# Notebook: a three-helix minibinder against L-dopachrome isomerase

The target is L-dopachrome isomerase from Patellogastropoda, a member of the MIF family. The binder covers a surface formed by two target helices and a loop. Lys24, Phe28, Thr31 and Leu32 line one helix; Glu78, Lys82, Gln85, Phe86, Cys88, Ile89 and His90 line the other. The loop runs from His92 to Glu95, and Gln18 and Asp20 lie at the edge. The surface is thus a greasy centre with charged and polar groups around it.

Target sequence: MVNVCAVLKTNVHEKSIQKDFLSKFSDFLVTLTGADLKNITLELYTDVTMMRAGTTAPMLNIDFVHNSPQIDQTSKYEYANKITQFICIHLHIPEDRLQQKVDDELHYINNSQTKIHRTNRTW

The binder is a 67-residue minibinder that meets this surface with its second and third helices.

Starting binder, the first parent sequence: SILKKLRKEAEILKEKVKGNKKLEREVKFFQILLNIVAEYKDDDDDDDDENVRRLIFLFEQLKKLIQ

Predicted structure:
Amino acid sequence: MVNVCAVLKTNVHEKSIQKDFLSKFSDFLVTLTGADLKNITLELYTDVTMMRAGTTAPMLNIDFVHNSPQIDQTSKYEYANKITQFICIHLHIPEDRLQQKVDDELHYINNSQTKIHRTNRTW
Amino acid sequence: SILKKLRKEAEILKEKVKGNKKLEREVKFFQILLNIVAEYKDDDDDDDDENVRRLIFLFEQLKKLIQ
């Protein structure tokens, strides 16, 4: 069972992003990874105060976490490249201003049978 | 228009690679990206768009992969 979680943080304004971006990115990730749509979690944070290389020009950080057996130490760069092209084209971000972290340690999703993943107590 | 030419050529490549699942996926990925650009780009628009230049580059890489 393939699970994917992606967290996107960008200084691009929400109104500059097509309303169907998340659904299209989810469908793209289904095609890319073979994950069922129900096992894809996306978080998009827009209008984030961010700077890179001394400028606030459009940029994006993405943390991509998965348990896909298709993505290993060799192939992960191919998958990252496809994700980069999709995001940069869709959000109009230069490739050199997109930073991607790809992690195959998705314990929360891999341990979906955990009865209590985190206590709900706050102090 | 460049986008109409790319769409036609991508359909030709799709038929050429039929039966090769790995190459079919590569053509499918290109077509997804092309459709994203086509949604905001009029066919009569100037071809100075950075994404149109990216699509041209990606298509040339796709042709090399298929050869």

Every structure here is modelled, and every effect on binding is a computed interface score, not a laboratory result. Each step tests one or two edits on the parent sequence, which changes only when a variant comes out ahead.

## Step 1: K28N/L33T

Both edits are on helix 2. In the parent sequence, binder Lys28 lies against target Thr31, while Leu33 sits among Gln85, Phe86 and Ile89.

The pair comes out behind in the prediction, and the parent sequence stays. Asn28 and Thr33 keep only marginal contact with Thr31 and Ile89. Binder Tyr40 gains a hydrogen bond to Gln18, but Ile32 loses Phe86. A likely reason is that threonine, smaller and more polar than leucine, fills the greasy centre less well.

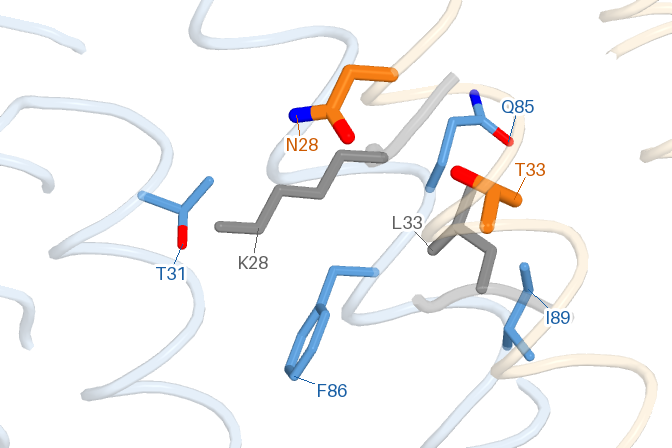
Close-up of K28N/L33T with target residues Thr31, Gln85, Phe86 and Ile89 in blue; the old side chains are gray and the new ones orange. Dashes in these pictures mark polar contacts in a single prediction; the description keeps to bonds found in a majority of the models.

## Step 2: R25I/F29H

Binder Arg25, near the start of helix 2, hydrogen-bonds to the backbone of target Thr31 and Leu32. One turn on, Phe29 touches Phe28, Thr31, Leu32 and Lys82.

This variant falls far behind in the prediction, and neither edit is kept. Ile25 has no lasting contact with the target, and His29 keeps only Lys82. Histidine is more polar than phenylalanine, which probably suits the greasy neighbors poorly, though the two edits cannot be separated.

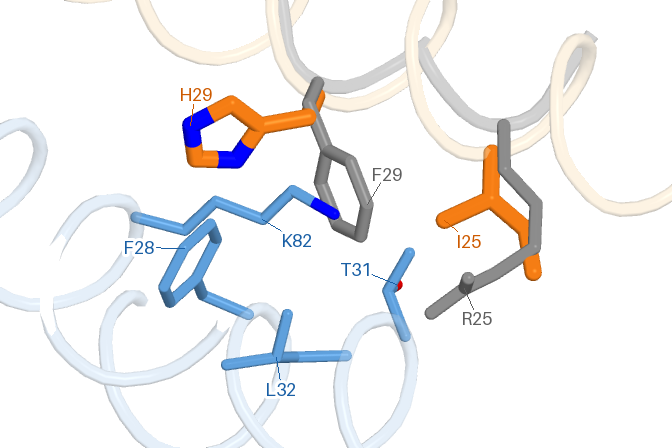
Close-up of R25I/F29H with target residues Phe28, Thr31, Leu32 and Lys82.

## Step 3: E26L/R54I

Binder Glu26 on helix 2 forms a salt bridge with target Lys82. Arg54 on helix 3 hydrogen-bonds to the backbone of Cys88 and rests against Ile89.

The prediction puts the pair far behind, so the parent sequence stands. The model finds no reliable placement for the variant, so its new contacts cannot be read. Both edits swap a charged side chain for a greasy one, and losing the charge opposite Lys82 may contribute.

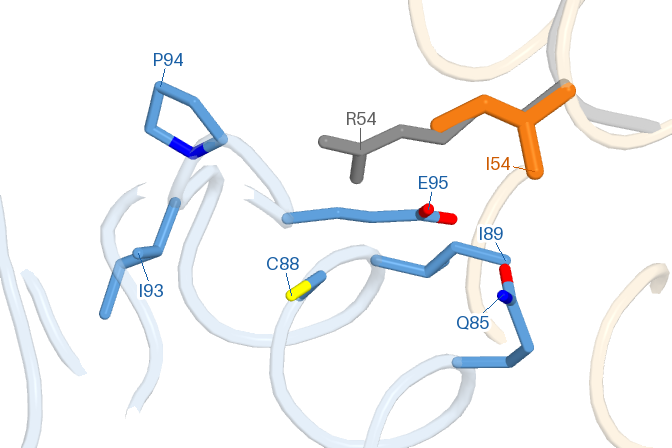
Close-up of R54I, laid onto the earlier design's pose, with target residues Gln85, Cys88, Ile89, Ile93, Pro94 and Glu95.

## Step 4: L33M/Y40F

Leu33 again starts against Gln85, Phe86 and Ile89. Tyr40, farther along helix 2, leans on target His92. Methionine is still greasy, and phenylalanine differs from tyrosine only by lacking the hydroxyl.

Mild as the edits look, the variant comes out far behind in the prediction, and the parent sequence is unchanged. Its modelled placement is not trustworthy, so the contacts do not explain the result or show which edit matters more.

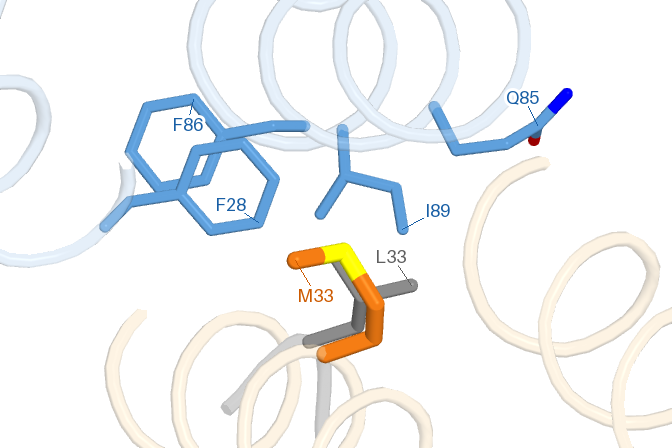
Close-up of L33M with target residues Phe28, Gln85, Phe86 and Ile89.

## Step 5: L33K/L55M

Here Leu33 becomes a lysine, and Leu55 on helix 3, which only grazes target Ile89, becomes a methionine.

The computed ranking drops far behind the parent sequence, which is retained. No dependable pose emerges. A positive charge beside Phe86 and Ile89, with Lys82 nearby, is a plausible cause, but L55M is present too and its share is unknown.

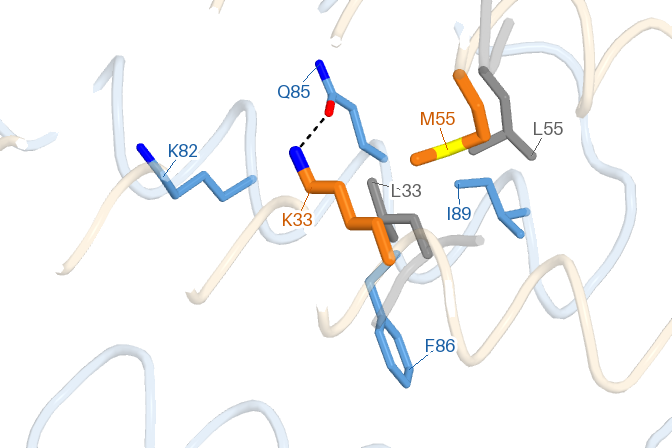
Close-up of L33K/L55M with target residues Lys82, Gln85, Phe86 and Ile89.

## Step 6: E26Y/N51Y

Glu26 holds its salt bridge with target Lys82. Asn51 on helix 3 hydrogen-bonds to the backbone of Ile89 and to His92, and also touches Ile89. Both become tyrosine.

Far behind in the prediction, this pair is dropped. The model cannot place the variant with confidence. Tyrosine is much bulkier than asparagine and lacks glutamate's charge, so either site could be at fault.

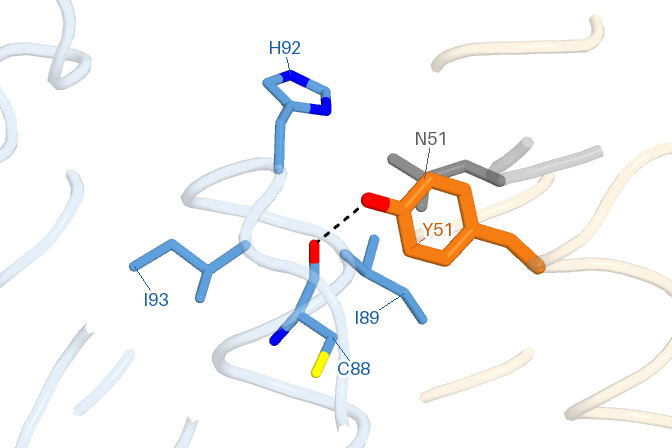
Close-up of N51Y with target residues Cys88, Ile89, His92 and Ile93.

## Step 7: E26Q/N51W

The same two positions change again. Glutamine nearly keeps the size of Glu26 but removes the charge facing Lys82; tryptophan puts a large aromatic ring where Asn51 makes its hydrogen bonds to Ile89 and His92.

The outcome is again far behind in the prediction, and the parent sequence carries on. With no settled pose, there are no new contacts to compare. Tryptophan's bulk is one likely problem, but the lost charge at position 26 is not excluded.

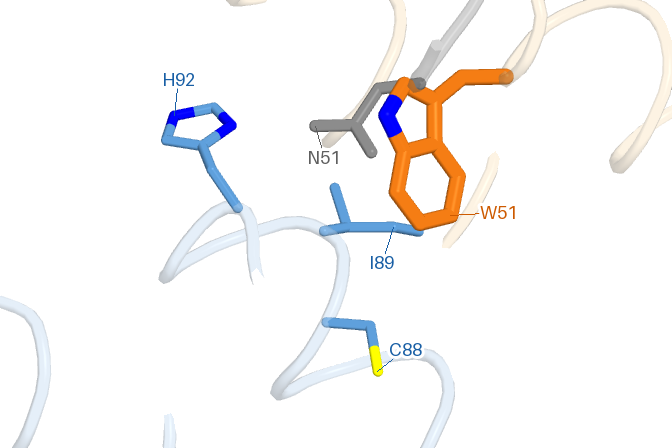
Close-up of N51W with target residues Cys88, Ile89 and His92.

## Step 8: E26L/L55K

Glu26, partner of target Lys82, becomes leucine, and Leu55, at the fringe of Ile89, becomes lysine.

The variant comes out far behind in the prediction, and nothing is carried forward. Its placement is again unreliable. Together the edits remove a negative charge and add a positive one near a surface that already has Lys82, which may be unfavorable; the effect of each alone remains open.

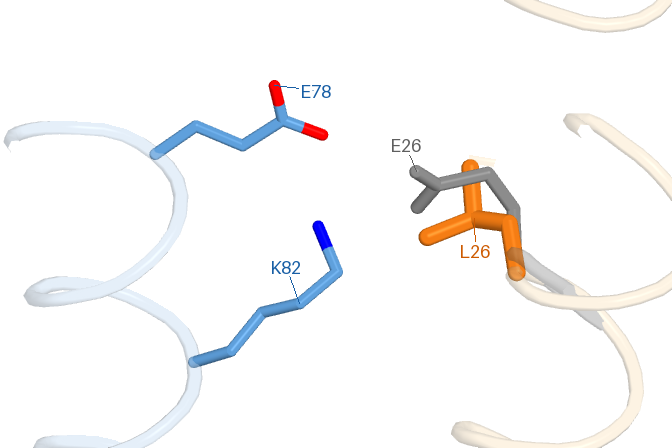
Close-up of E26L, laid onto the earlier design's pose, with target residues Glu78 and Lys82.

## Step 9: F29Y/L58Q

Phe29 touches target Phe28, Thr31, Leu32 and Lys82, and Leu58 on helix 3 lies against Gln85. Tyrosine adds a hydroxyl to the ring; glutamine makes position 58 polar.

The pair comes out behind in the prediction, so the parent sequence remains. Tyr29 keeps Leu32 and Lys82 but loses Phe28 and Thr31, while Gln58 still meets Gln85. Binder Arg25 also loses its hydrogen bonds to the backbone of Thr31 and Leu32. The added polarity at position 29 may be part of the cost.

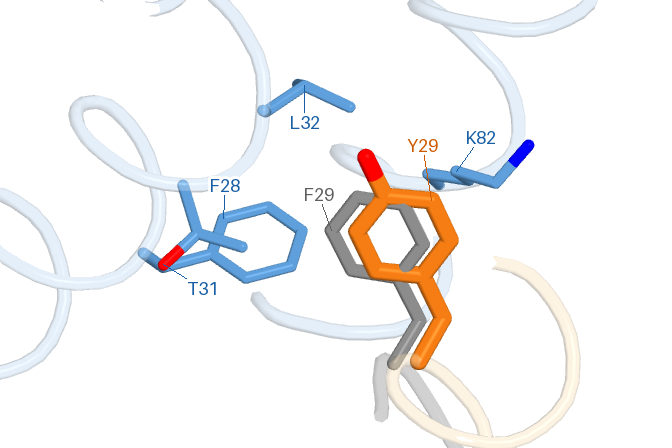
Close-up of F29Y with target residues Phe28, Thr31, Leu32 and Lys82.

## Step 10: F29E

A single edit now puts a negative charge at position 29, where phenylalanine meets Phe28, Thr31, Leu32 and Lys82.

On its own, it comes out behind in the prediction and is not kept. Glu29 does form a salt bridge with Lys82 and still touches Phe28 and Leu32. Yet Arg25 loses its backbone hydrogen bonds, and Ile32 trades Phe86 for Thr31. The new ion pair apparently does not repay placing a charge among greasy residues.

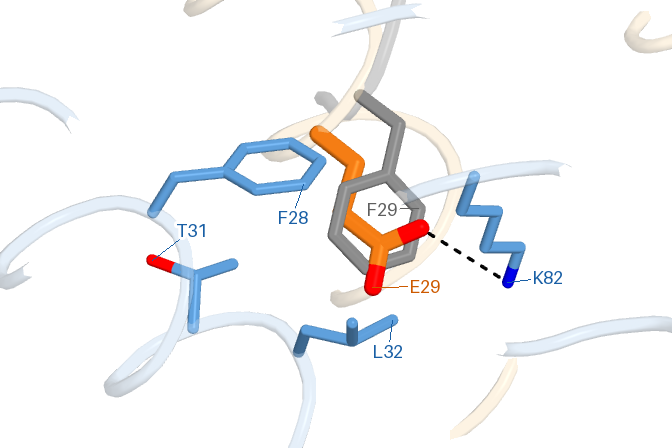
Close-up of F29E with target residues Phe28, Thr31, Leu32 and Lys82.

## Step 11: N51L

This edit isolates position 51. Asparagine there hydrogen-bonds to the backbone of target Ile89 and to His92, while also touching Ile89.

Replacing it with leucine comes out far behind in the prediction, and Asn51 stays. Leu51 still contacts Ile89 but makes neither hydrogen bond; elsewhere Tyr40 picks up Gln18. Because leucine cannot hydrogen-bond through its side chain, the lost polar contacts are the likely reason.

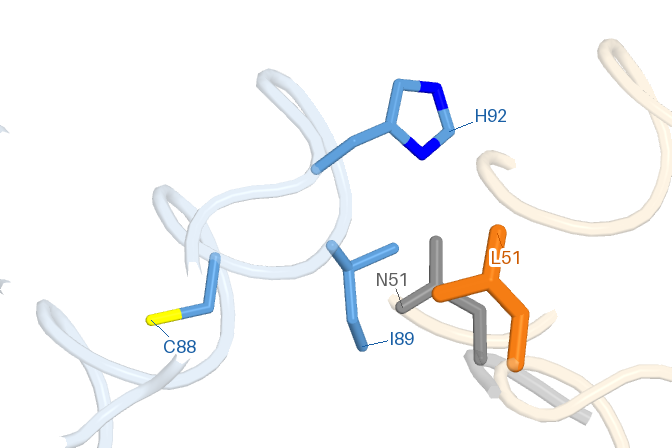
Close-up of N51L with target residues Cys88, Ile89 and His92.

## Step 12: R54L

Position 54 is also tested alone. Arg54 hydrogen-bonds to the backbone of target Cys88 and rests against Ile89.

The leucine variant comes out behind in the prediction, leaving the parent sequence as it was. Leu54 keeps the contact with Ile89 but not the hydrogen bond. Greasy contact alone seems not to replace what the charged, polar arginine offers.

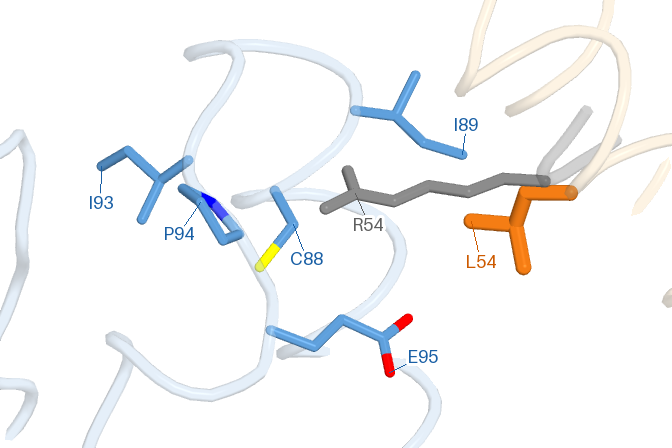
Close-up of R54L with target residues Cys88, Ile89, Ile93, Pro94 and Glu95.

## Step 13: I36A/F57R

Ile36 on helix 2 touches target Phe86, Ile89 and His90. Phe57 on helix 3 has no lasting target contact. One edit trims a side chain; the other adds a positive charge.

The pair comes out ahead in the prediction, and both edits enter the parent sequence. Ala36 keeps only His90, but binder Val37 now reaches Ile89. Arg57 forms a salt bridge with Glu95, and Arg54 gains a hydrogen bond to Gln85. The opposite charges at 57 and Glu95 offer a likely benefit, though I36A's share is not isolated.

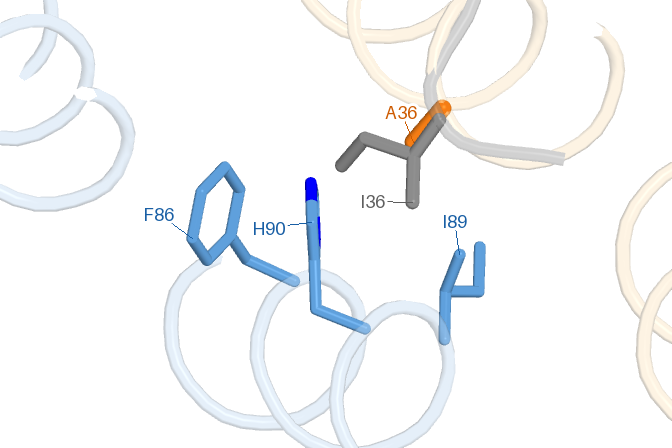
Close-up of I36A with target residues Phe86, Ile89 and His90.

## Step 14: R54K/L55E

In the new parent sequence, Arg54 hydrogen-bonds to target Gln85, touches Cys88 and Ile89, and forms a salt bridge with Glu95. Leu55 still only skims Ile89.

Far behind in the prediction, the variant is set aside. Lys54 keeps the salt bridge with Glu95 but loses Gln85, Cys88 and Ile89. Glu55 makes no more contact than leucine did, and Asn51 loses its contacts with Ile89. Lysine's positive charge alone evidently does not rescue the pair; a negative charge at 55 may also hurt.

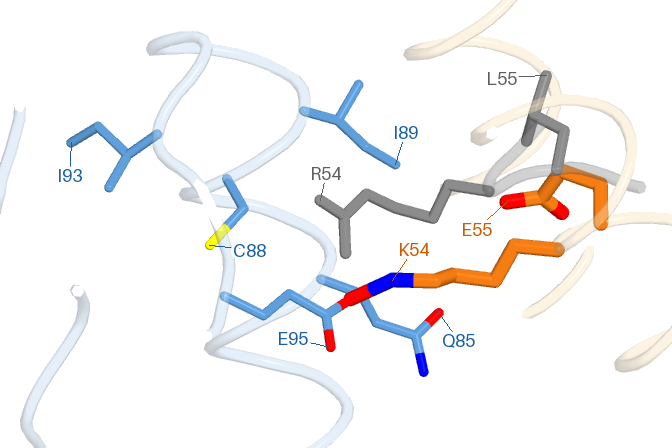
Close-up of R54K/L55E with target residues Gln85, Cys88, Ile89, Ile93 and Glu95.

## Step 15: Y40E/L58D

Tyr40 lies against target His92, and Leu58 against Gln85. Both become acidic.

This variant comes out far behind in the prediction, and the parent sequence holds. No credible pose is available to show new contacts. Swapping an aromatic and a greasy side chain for two negative charges is a plausible cause, but the edits cannot be ranked against each other.

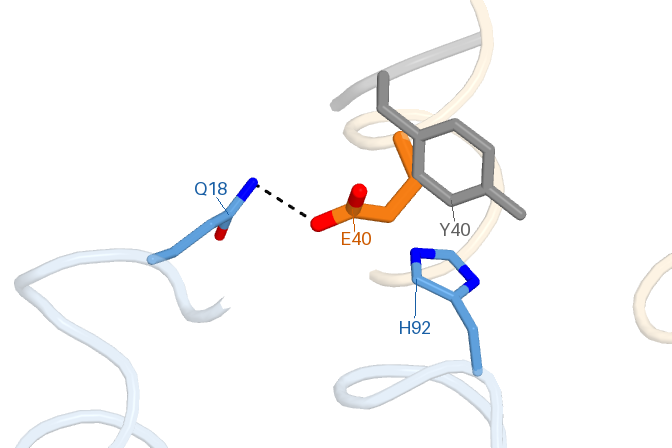
Close-up of Y40E with target residues Gln18 and His92.

## Step 16: R25L/Q61E

Arg25 hydrogen-bonds to the backbone of target Thr31 and Leu32. Gln61 on helix 3 has no lasting target contact.

The pair comes out ahead in the prediction, and both edits join the parent sequence. Leu25 only skims Thr31, and Glu61 remains without a target contact. The visible contacts therefore shrink, and they do not explain the gain.

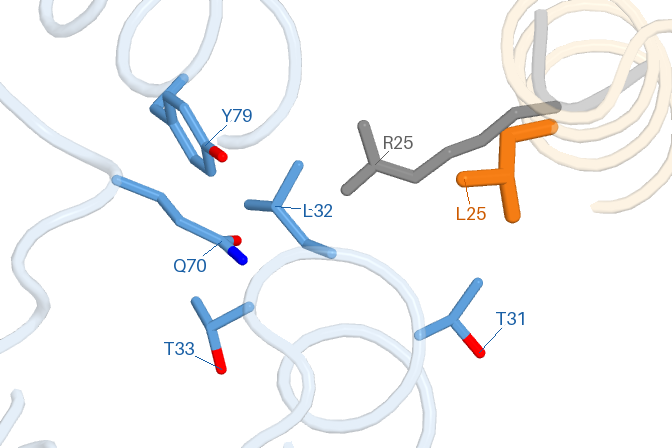
Close-up of R25L with target residues Thr31, Leu32, Thr33, Gln70 and Tyr79.

## Step 17: L33T/L55A

Threonine returns at position 33, where leucine meets target Gln85, Phe86 and Ile89. Leu55, at the margin of Ile89, shrinks to alanine.

The result is far behind in the prediction, and neither edit is kept. Thr33 just reaches Ile89, and Ala55 reaches nothing. Tyr40 gains contacts with Gln18 and Ile89, but Asn51 loses its hydrogen bonds to Ile89 and His92. Less greasy surface at the centre is the likely cost.

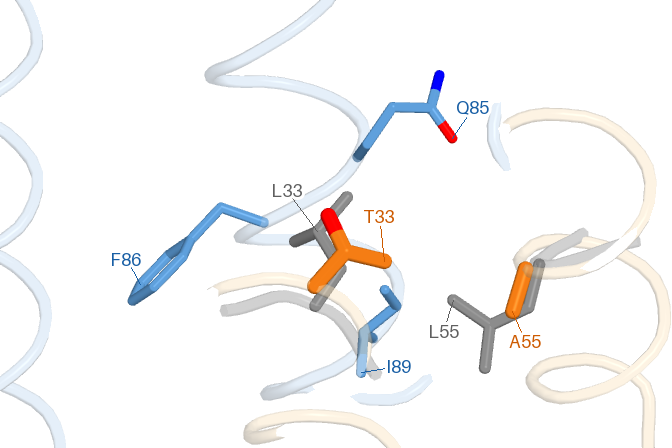
Close-up of L33T/L55A with target residues Gln85, Phe86 and Ile89.

## Step 18: F29V

Phe29 still touches target Phe28, Thr31, Leu32 and Lys82. Valine is smaller but equally free of charge and polar groups.

Alone, this edit comes out ahead in the prediction and is carried forward. Val29 keeps Phe28 and Lys82, while Leu25 and Ile32 both now rest against Thr31. Asn51 loses its hydrogen bond to His92. A smaller greasy side chain may let these neighbors share the surface better.

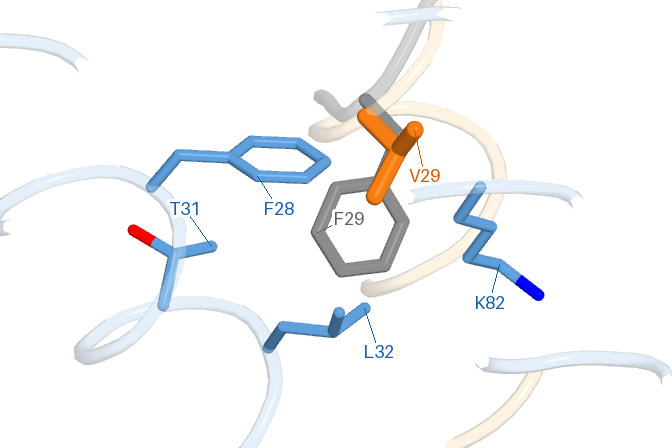
Close-up of F29V with target residues Phe28, Thr31, Leu32 and Lys82.

## The best design

The last parent sequence is the overall best, far ahead of the starting binder in the prediction. It carries R25L, F29V, I36A, F57R and Q61E.

Final binder sequence: SILKKLRKEAEILKEKVKGNKKLELEVKVFQILLNAVAEYKDDDDDDDDENVRRLIRLFEELKKLIQ

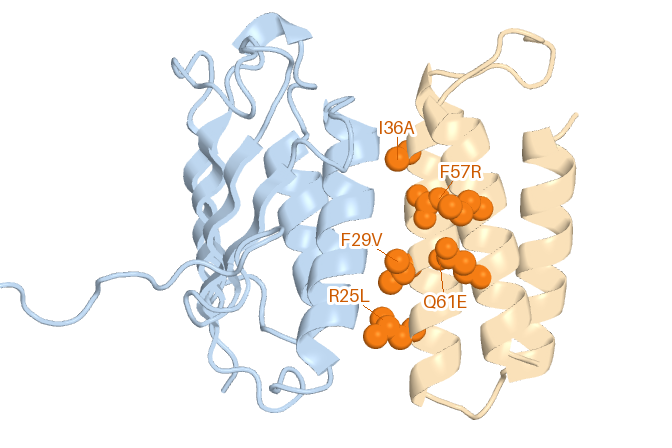
The whole final complex, with the target pale blue, the binder pale orange, and the side chains that differ from the start shown as orange spheres.

## What this target wants from a binder

The predictions favor a greasy core on helix 2, facing target Phe28, Phe86 and Ile89. Leucine is the best residue tried at 33: threonine, methionine and lysine all come out behind, though always beside another edit. At 29, valine beats phenylalanine, while glutamate alone, and tyrosine or histidine in pairs, fall behind. Small or greasy side chains at 25 and 36 appear only in winning pairs as leucine and alanine, but Ile25 sits in a losing one, so their own value is uncertain.

Around that core, the predictions favor specific polar groups. Asn51 is best kept, since leucine alone is far worse and the large aromatics also lose in pairs. Arg54 is preferred over leucine, and its lysine and isoleucine pairs fail too. Arg57 opposite Glu95 looks useful, but it arrives with I36A. Glu26 opposite Lys82 and Tyr40 beside His92 are prudent to keep, because every pair that changes them falls far behind.

What the predictions advise against is polarity or charge in the greasy centre, and greasy or bulky replacements where Asn51 and Arg54 make polar contacts. Changes at Leu55 also look risky despite its slight contact, although none is tested alone.